User: I have a nanobody designed against a ubiquitin-like domain-containing protein from Lymnaeoidea.

Target: MSSSTSTYFDDDEGPREISGFVSLELILQHGHHGTASVFRVEFPLFSSIKLLKKDMEPRIKVKPEFQEWFYKGILLKDDDTMLSLKVNVDDKIVVKERT

Starting nanobody: QVQLVESGGGLVQAGGSLRLSCAASGSISSSNIMGWYRQAPGKQRELVAVIFSTGLTGYADSVEGRSTISSDNAKNTVYLQLSSLKPEDTAVYYCNALKGYSDSSGRISRYWGQGTQVTVSS

Predicted starting complex, target first:
Amino acid sequence: MSSSTSTYFDDDEGPREISGFVSLELILQHGHHGTASVFRVEFPLFSSIKLLKKDMEPRIKVKPEFQEWFYKGILLKDDDTMLSLKVNVDDKIVVKERT
Amino acid sequence: QVQLVESGGGLVQAGGSLRLSCAASGSISSSNIMGWYRQAPGKQRELVAVIFSTGLTGYADSVEGRSTISSDNAKNTVYLQLSSLKPEDTAVYYCNALKGYSDSSGRISRYWGQGTQVTVSS
């Protein structure tokens, strides 16, 4: 049996509810200037923060070792995952550049 | 408008290896995350491995060390190499494409293949 239709189904998550990803907002703070860039992202639940920092590097122009990721005000460790942190849909992760 | 076709499944003895292929037809943007899922009888579909557009990869604990995901962008194809196969790896394996990271609207689209059966005999 072939796959479902060739049209986009981003509003139809019912039959494919088990995604292994979490949809959330990544908020890149630009230091003390008071500006932030907000990205809608979908991250695999088992991917480490270390891997996700590397994936985000081209978009935020900050090397992974200078990216500090915060969830609910707590600095995330490189070995954390979305799964281990129990991140929920539409939660926020804040990224700050370490100087 | 994206179609994914899996192949390479089959019957294999425990300890054996298989390479699954996922050929894409239609447009796939550079923003895609490609992945492999599997669904064993009576279980929910689970994500097995991902490859990001950057070439970085990630694996579920159940297959880490026994699988390798890779891509050949010229052929628009993603591979899942499975080794040291166990009966518990018996499942239908599905390819998935996730598109949407570069869309300013934040829309995320998913495309699925039909699946390929992997059966591991003891």
């Amino acid at each position: 049996m072939s796959s479902s239709t060739s049209t986009y189904f981003d509003d139809d998550e019912g039959p494919r509810e088990i995604s292994g990803f979490v949809s959330l907002e990544l908020i890149l703070q630009h230091g003390h200037h008071g500006t932030a860039s907000v990205f809608r992202v979908e991250f695999p639940l088992f991917s480490s923060i270390k891997l996700l920092k590397k994936d985000m590097e081209p978009r935020i122009k900050v090397k992974p070792e200078f990216q500090e990721w915060f969830y609910k005000g707590i600095l995330l460790k490189d070995d954390d995952t979305m799964l281990s942190l129990k991140v929920n849909v539409d939660d926020k992760i804040v990224v700050k550049e370490r100087t | 408008q994206v179609q994914l076709v899996e192949s390479g499944g089959g019957l294999v003895q425990a300890g054996g290896s298989l390479r699954l292929s996922c050929a894409a037809s239609g447009s796939i943007s550079s923003s895609n995350i490609m992945g492999w899922y599997r669904q064993a009888p009576g279980k929910q579909r689970e994500l097995v491995a991902v490859i990001f557009s950057t070439g970085l990869t990630g694996y579920a604990d159940s297959v880490e060390g026994r699988s390798t995901i890779s891509s050949d962008n010229a052929k628009n194809t993603v591979y899942l190499q499975l080794s040291s196969l166990k009966p518990e790896d018996t499942a239908v394996y599905y390819c998935n494409a996730l598109k949407g990271y570069s869309d300013s609207s934040g829309r995320i689209s998913r495309y699925w293949g039909q699946g390929t059966q992997v059966t591991v005999s003891s």

Numbering each chain sequentially, how does the design sit?

Reply: Nothing here has been assayed: the structures and all effects on binding are a model's predictions. The nanobody's I33, Y37, L47, V50 and L98 gather around target F21. From CDR2, F52 and L56 lie against the target helix carrying L51 and D55. In CDR3, Y101 rests on target V41 and R59, while R110 forms a salt bridge with target E42. Each variant is compared with the template, the best design so far.

User: What does Y101R do in CDR3?

Reply: Y101R is expected to hurt badly. The tyrosine lies against target V41 and R59, whereas the variant has no reliable placement. Arginine probably suffers from putting a positive charge beside R59.

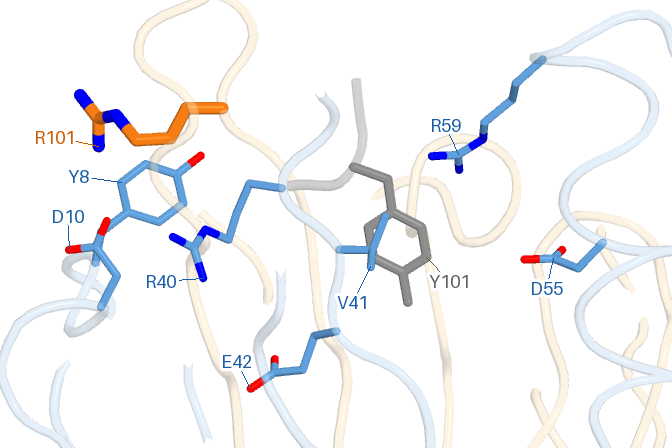
Y101R overlaid on the template's pose near target V41 and R59, with the old side chain gray, the new one orange and target residues blue. The close-ups each come from a single predicted structure, whose polar contacts are dashed; the text counts only contacts that most of the models share.

User: And F52Y in CDR2 with G106Y in CDR3?

Reply: The pair comes out far behind in the prediction. F52 nestles among target P44, L51, L52 and D55, while G106 has no lasting contact. With the binding mode now uncertain, either the added hydroxyl or the lost glycine flexibility could be responsible.

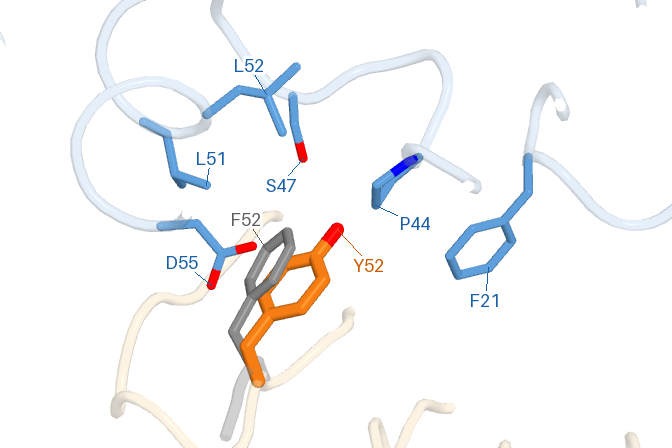
F52Y overlaid on the template's pose, with target P44, L51, L52 and D55.

User: What about L98F and S109N, both in CDR3?

Reply: Their predicted effect is negative. L98 touches target F21 and E42, and S109 has no regular partner. The variant cannot be placed with confidence; the larger ring may crowd F21, but neither edit is isolated.

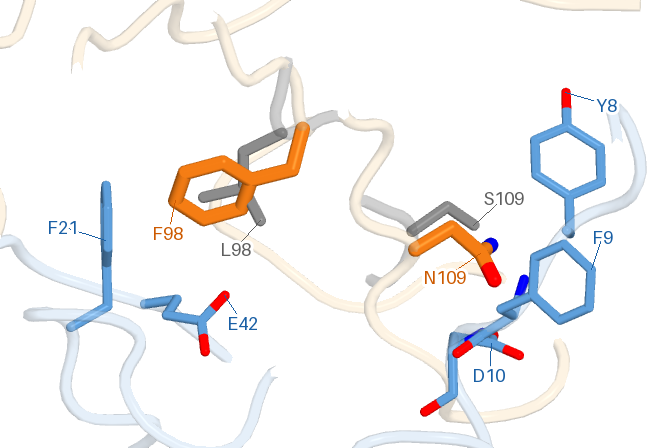
L98F and S109N overlaid on the template's pose, near target F21 and E42.

User: Suppose Y101R comes with R107L, in the same loop?

Reply: That variant is expected to be a weaker binder than the template. It gives up the ring against target V41 and R59, and its pose is uncertain. The drop is milder than with Y101R alone, which contacts don't explain, since R107 has no consistent hold on the target.

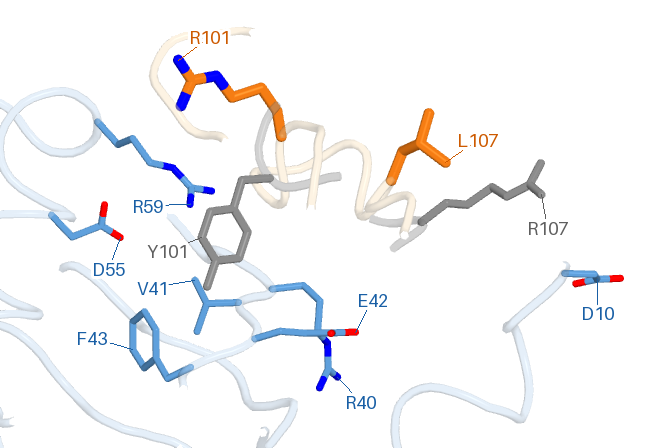
Y101R and R107L, with target V41, E42 and R59.

User: How does F52N fare by itself?

Reply: F52N is predicted to be very damaging, and no dependable pose emerges. A small polar amide is probably a poor substitute for a ring covering target P44, L51 and L52.

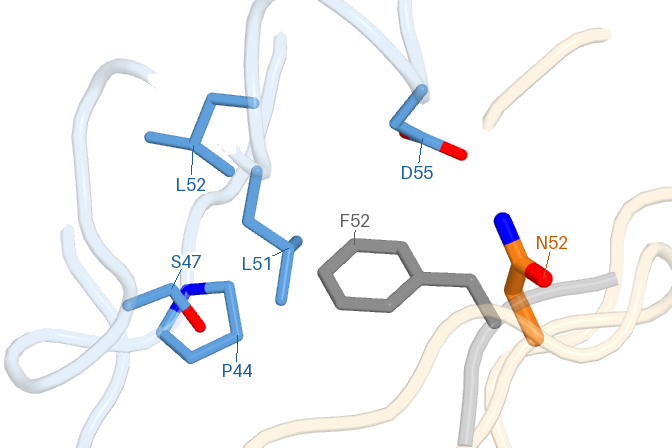
F52N overlaid on the template's pose, with target P44, L51 and L52.

User: What of G58H in CDR2 plus R107H?

Reply: Together they are expected to hurt. G58 only grazes target F46, and R107 has no steady partner. The variant's placement is unresolved, so neither histidine can be singled out.

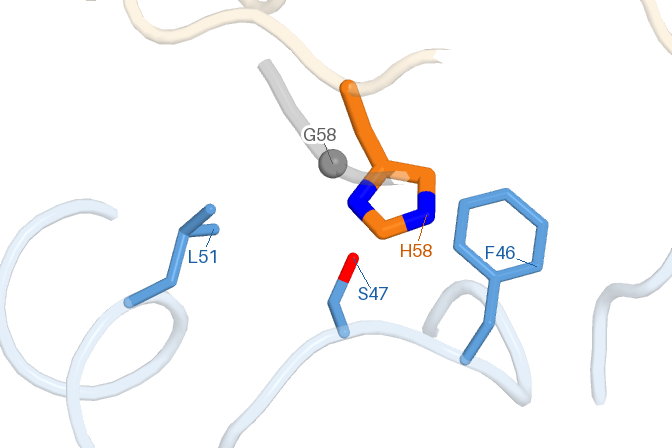
G58H beside target F46, S47 and L51.

User: Next, Y101D?

Reply: The predicted effect of Y101D is strongly negative. Aspartate might seem to suit target R59, yet no convincing pose forms. As both charges fare poorly, the tyrosine's broad, uncharged surface against V41 and R59 is probably what matters.

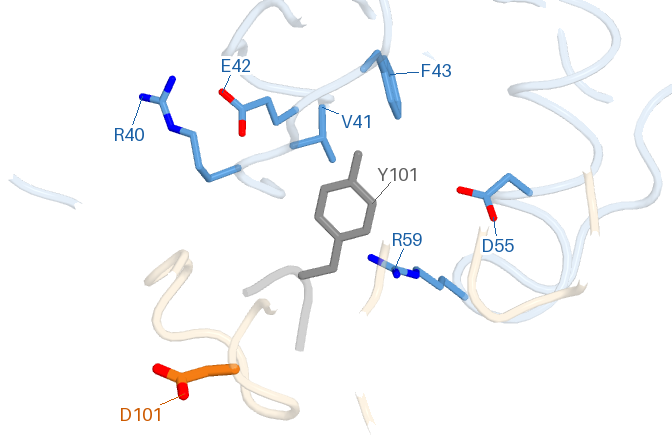
Y101D overlaid on the template's pose, near target V41 and R59.

User: And L56R in CDR2?

Reply: L56R comes out far behind in the prediction, without a settled pose. Leucine leans on target L51 and K54; arginine would plausibly lose that nonpolar fit and repel the lysine.

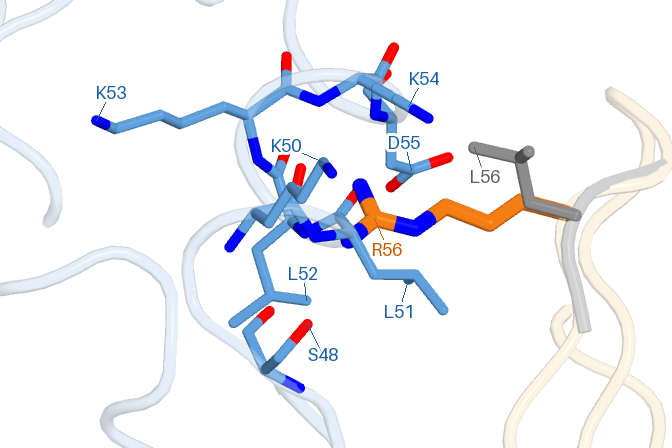
L56R overlaid on the template's pose, by target L51 and K54.

User: What happens with F52V?

Reply: F52V is expected to be a much weaker binder, and its placement is doubtful. Valine is hydrophobic, but likely too short to span target P44, L51, L52 and D55 as the ring does.

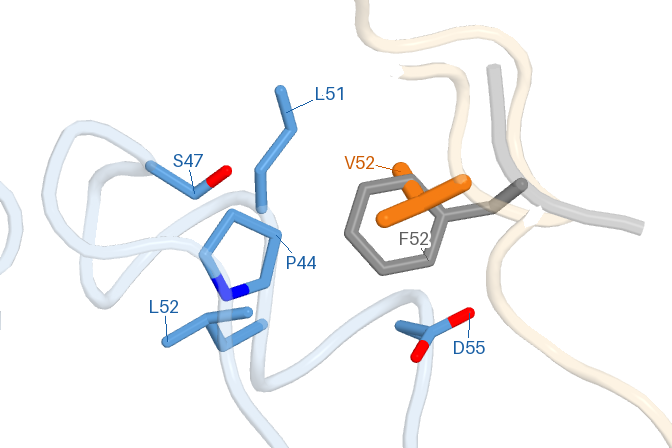
F52V with target P44, L51, L52 and D55.

User: How about S31Y in CDR1 with Y101F?

Reply: This pair comes out far ahead in the prediction and becomes the template. The pose shifts: F101 keeps target R59 and trades V41 for F39 and M56, nonpolar neighbours that suit a phenyl ring. The nanobody's Y37 loses its hydrogen bond to the target S19 backbone, and V50 leaves target F46. Position 31 makes no steady contact before or after, and this variant alone cannot apportion the credit.

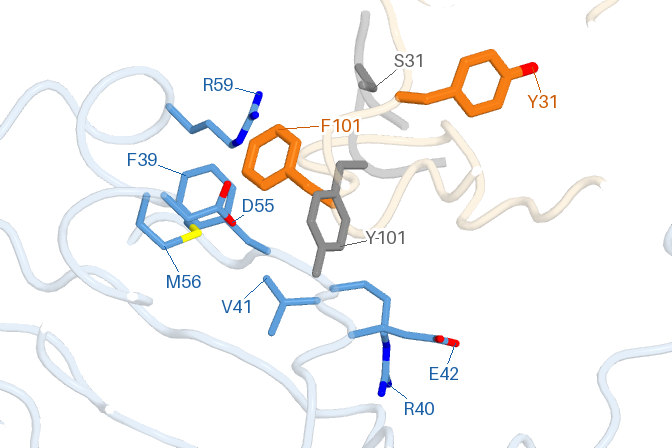
Y101F and S31Y, with target F39, M56 and R59.

User: On that template, what does R110V do in CDR3?

Reply: R110V is predicted to be severely damaging. The arginine lies along target I18 and pairs with E42. Valine has neither the reach nor the charge, which probably explains why no trustworthy pose remains.

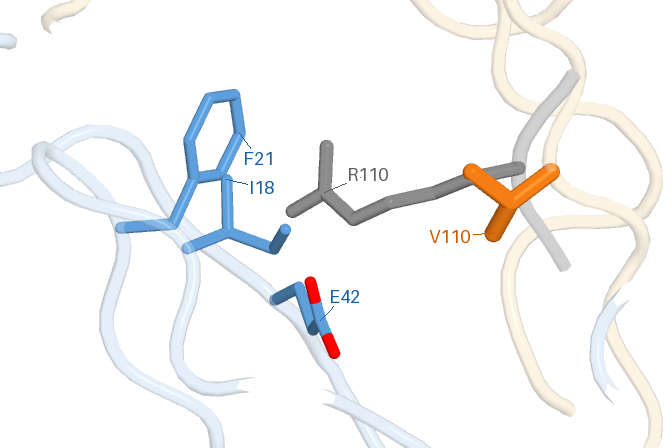
R110V overlaid on the template's pose, with target I18, F21 and E42.

User: And F52I?

Reply: F52I is expected to hurt greatly, leaving the pose in doubt. Isoleucine is larger than valine but still branched, so the surface around target P44, L51 and L52 appears to need a flat ring as well as hydrophobicity.

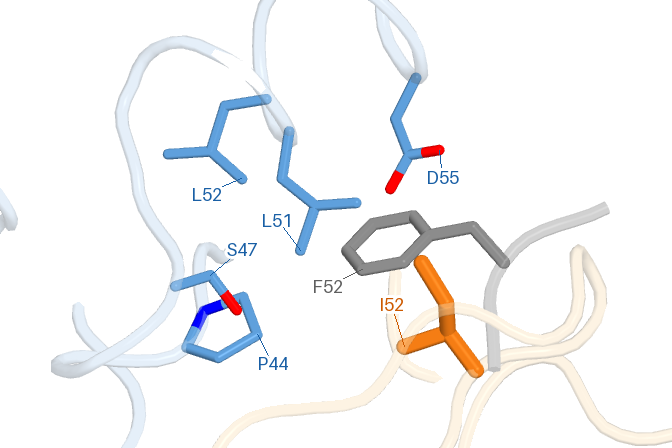
F52I among target P44, L51, L52 and D55.

User: What about F52Y with I108S in CDR3?

Reply: Their predicted effect is strongly negative. Y52 keeps the phenylalanine's contacts and adds a hydrogen bond to target S47. Where I108 rests on target R40 and E42, S108 keeps only E42 and hydrogen-bonds to it. The nanobody's W112 also reaches target F9. The new bonds may not repay burying polar groups and losing the isoleucine's bulk, though the edits cannot be separated.

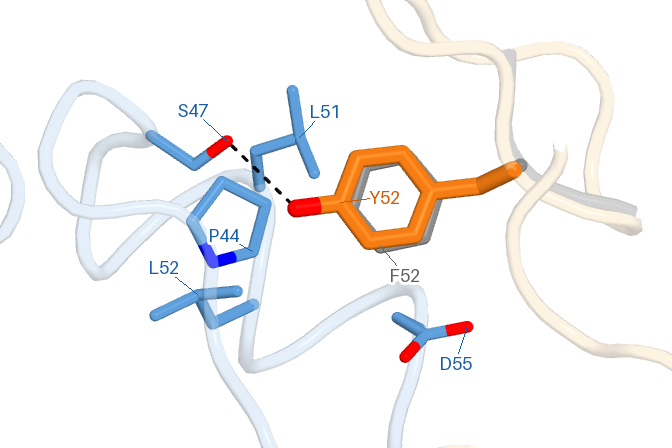
F52Y with target P44, S47, L51, L52 and D55.

User: How do N32Y in CDR1 and G58M do?

Reply: They come out far behind in the prediction. In this template, N32 hydrogen-bonds to target D55 and touches R59, while G58 skims target F46. The variant has no clear pose, and either larger side chain might be at fault.

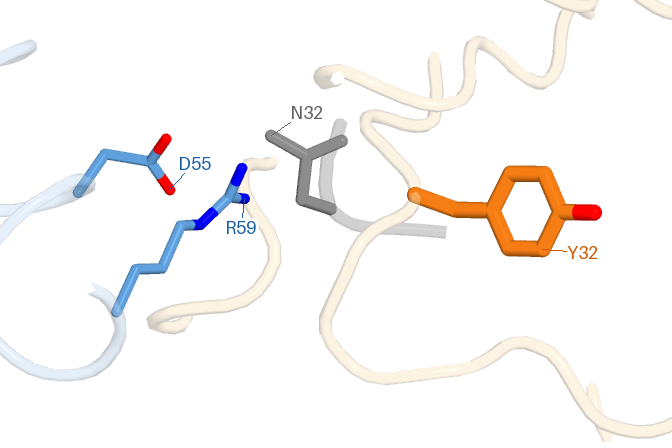
N32Y beside target D55 and R59.

User: And I33T in CDR1 together with F101Y?

Reply: That variant is expected to be a much weaker binder, with no credible placement. I33 sits on target F21, and F101 on target F39, M56 and R59. Both edits add polarity at largely nonpolar contacts, so this result alone implicates neither in particular.

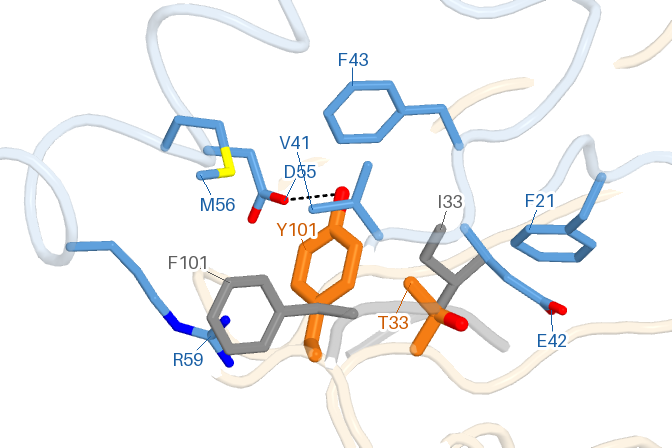
F101Y and I33T, with target F21, M56 and R59.

User: What does L56F do?

Reply: L56F is predicted to be tolerated, with no real gain, so the template stays. The ring meets target L51 and K54 just as leucine does, suggesting room for either hydrophobic shape. The nanobody's V50 swaps target P44 for F46, and Y37 loses target F21.

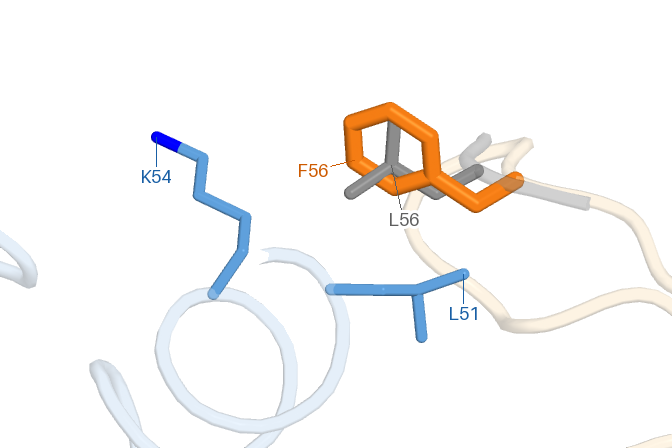
L56F with target L51 and K54.

User: And F101L?

Reply: The predicted effect of F101L is neutral, and it is not carried forward. Leucine retains target F39, M56 and R59, so aromaticity seems dispensable here. The nanobody's S102 gains a hydrogen bond to the target R40 backbone, and V50 again trades P44 for F46.

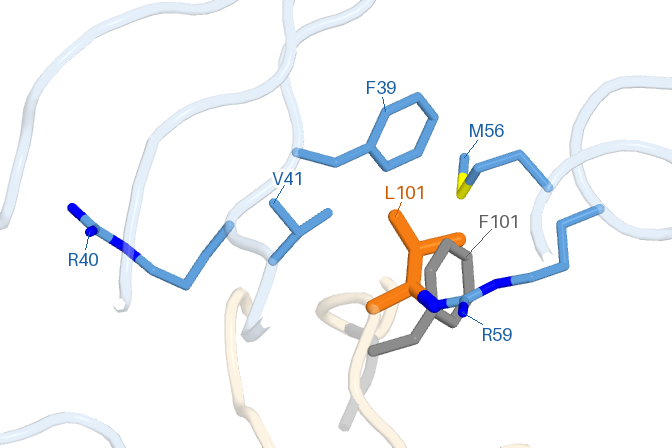
F101L with target F39, M56 and R59.

User: What about F101Y alone?

Reply: F101Y is expected to help, and this variant becomes the template. Y101 keeps target R59 but lets go of F39 and M56. Meanwhile the nanobody's S102 hydrogen-bonds to the target R40 backbone and I108 gains target V41, so CDR3 may sit better along that strand, though F101L gains the same bond without a benefit.

This result points to I33T as the liability in the earlier pair. It also leaves S31Y as the only difference from the start, crediting that edit with the large predicted gain, although no direct contact explains it.

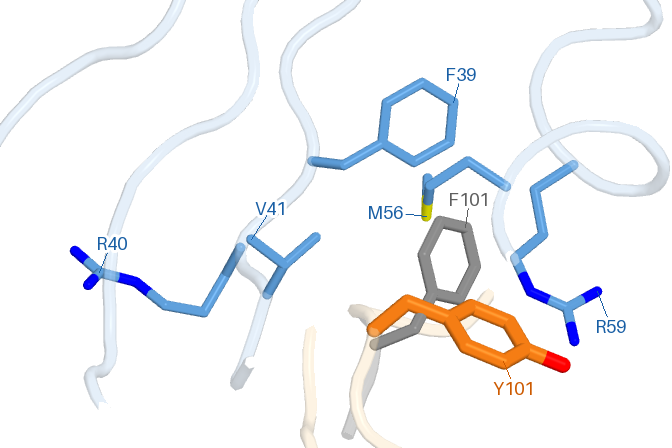
F101Y with target R40, V41 and R59.

User: And G58D?

Reply: G58D is predicted to be advantageous and is kept. Where glycine merely brushes target F46, aspartate fits against F46, S47 and L51 and hydrogen-bonds to S47. A short polar side chain seems well matched to this edge of the hydrophobic patch. The nanobody's T54 gains a hydrogen bond to target D55 as N32 loses its own, and L56 also reaches D55. Its I33 loses target P44, and Y37 loses target I18.

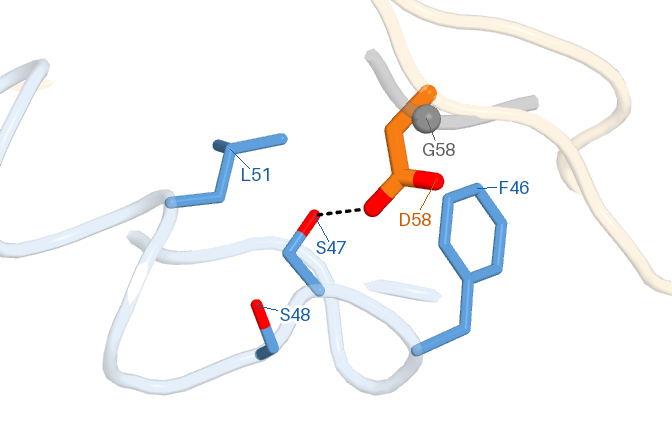
G58D with target F46, S47, S48 and L51.

User: Which design is best overall?

Reply: The one carrying S31Y and G58D, with position 101 back to tyrosine. It is expected to be a much stronger binder than the start, and its interface is modelled with confidence.

Final nanobody: QVQLVESGGGLVQAGGSLRLSCAASGSISSYNIMGWYRQAPGKQRELVAVIFSTGLTDYADSVEGRSTISSDNAKNTVYLQLSSLKPEDTAVYYCNALKGYSDSSGRISRYWGQGTQVTVSS

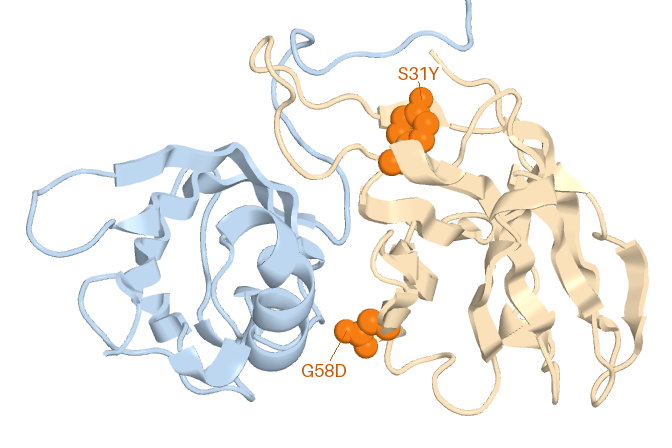
The final complex, with the target pale blue, the nanobody pale orange and side chains that differ from the start as orange spheres.

User: So what does this target want from a binder?

Reply: The predictions favor hydrophobic cover for target F21, P44 and F46, supplied by the nanobody's I33, Y37, L47, V50, A60 and L98. Against the target helix, they favor phenylalanine at nanobody position 52 and leucine or phenylalanine at 56. Position 101 suits a sizeable uncharged side chain, preferably tyrosine, which in the final model touches target V41, M56 and R59 and hydrogen-bonds to D55.

Polar contacts frame that core: the nanobody's R110 pairs with target E42, D58 bonds to S47, T54 bonds to D55, and the backbones of G100 and S102 pair with the target strand at E42 and R40. Tyrosine at nanobody position 31 is also favored, apparently indirectly.

The predictions argue against charge at nanobody position 101, arginine at 56, small or branched side chains at 52, and giving up R110. Threonine at 33 looks unfavorable too, while F52Y, L98F, I108S, N32Y and histidine or methionine at 58 are only suspect, since each appears solely alongside another edit.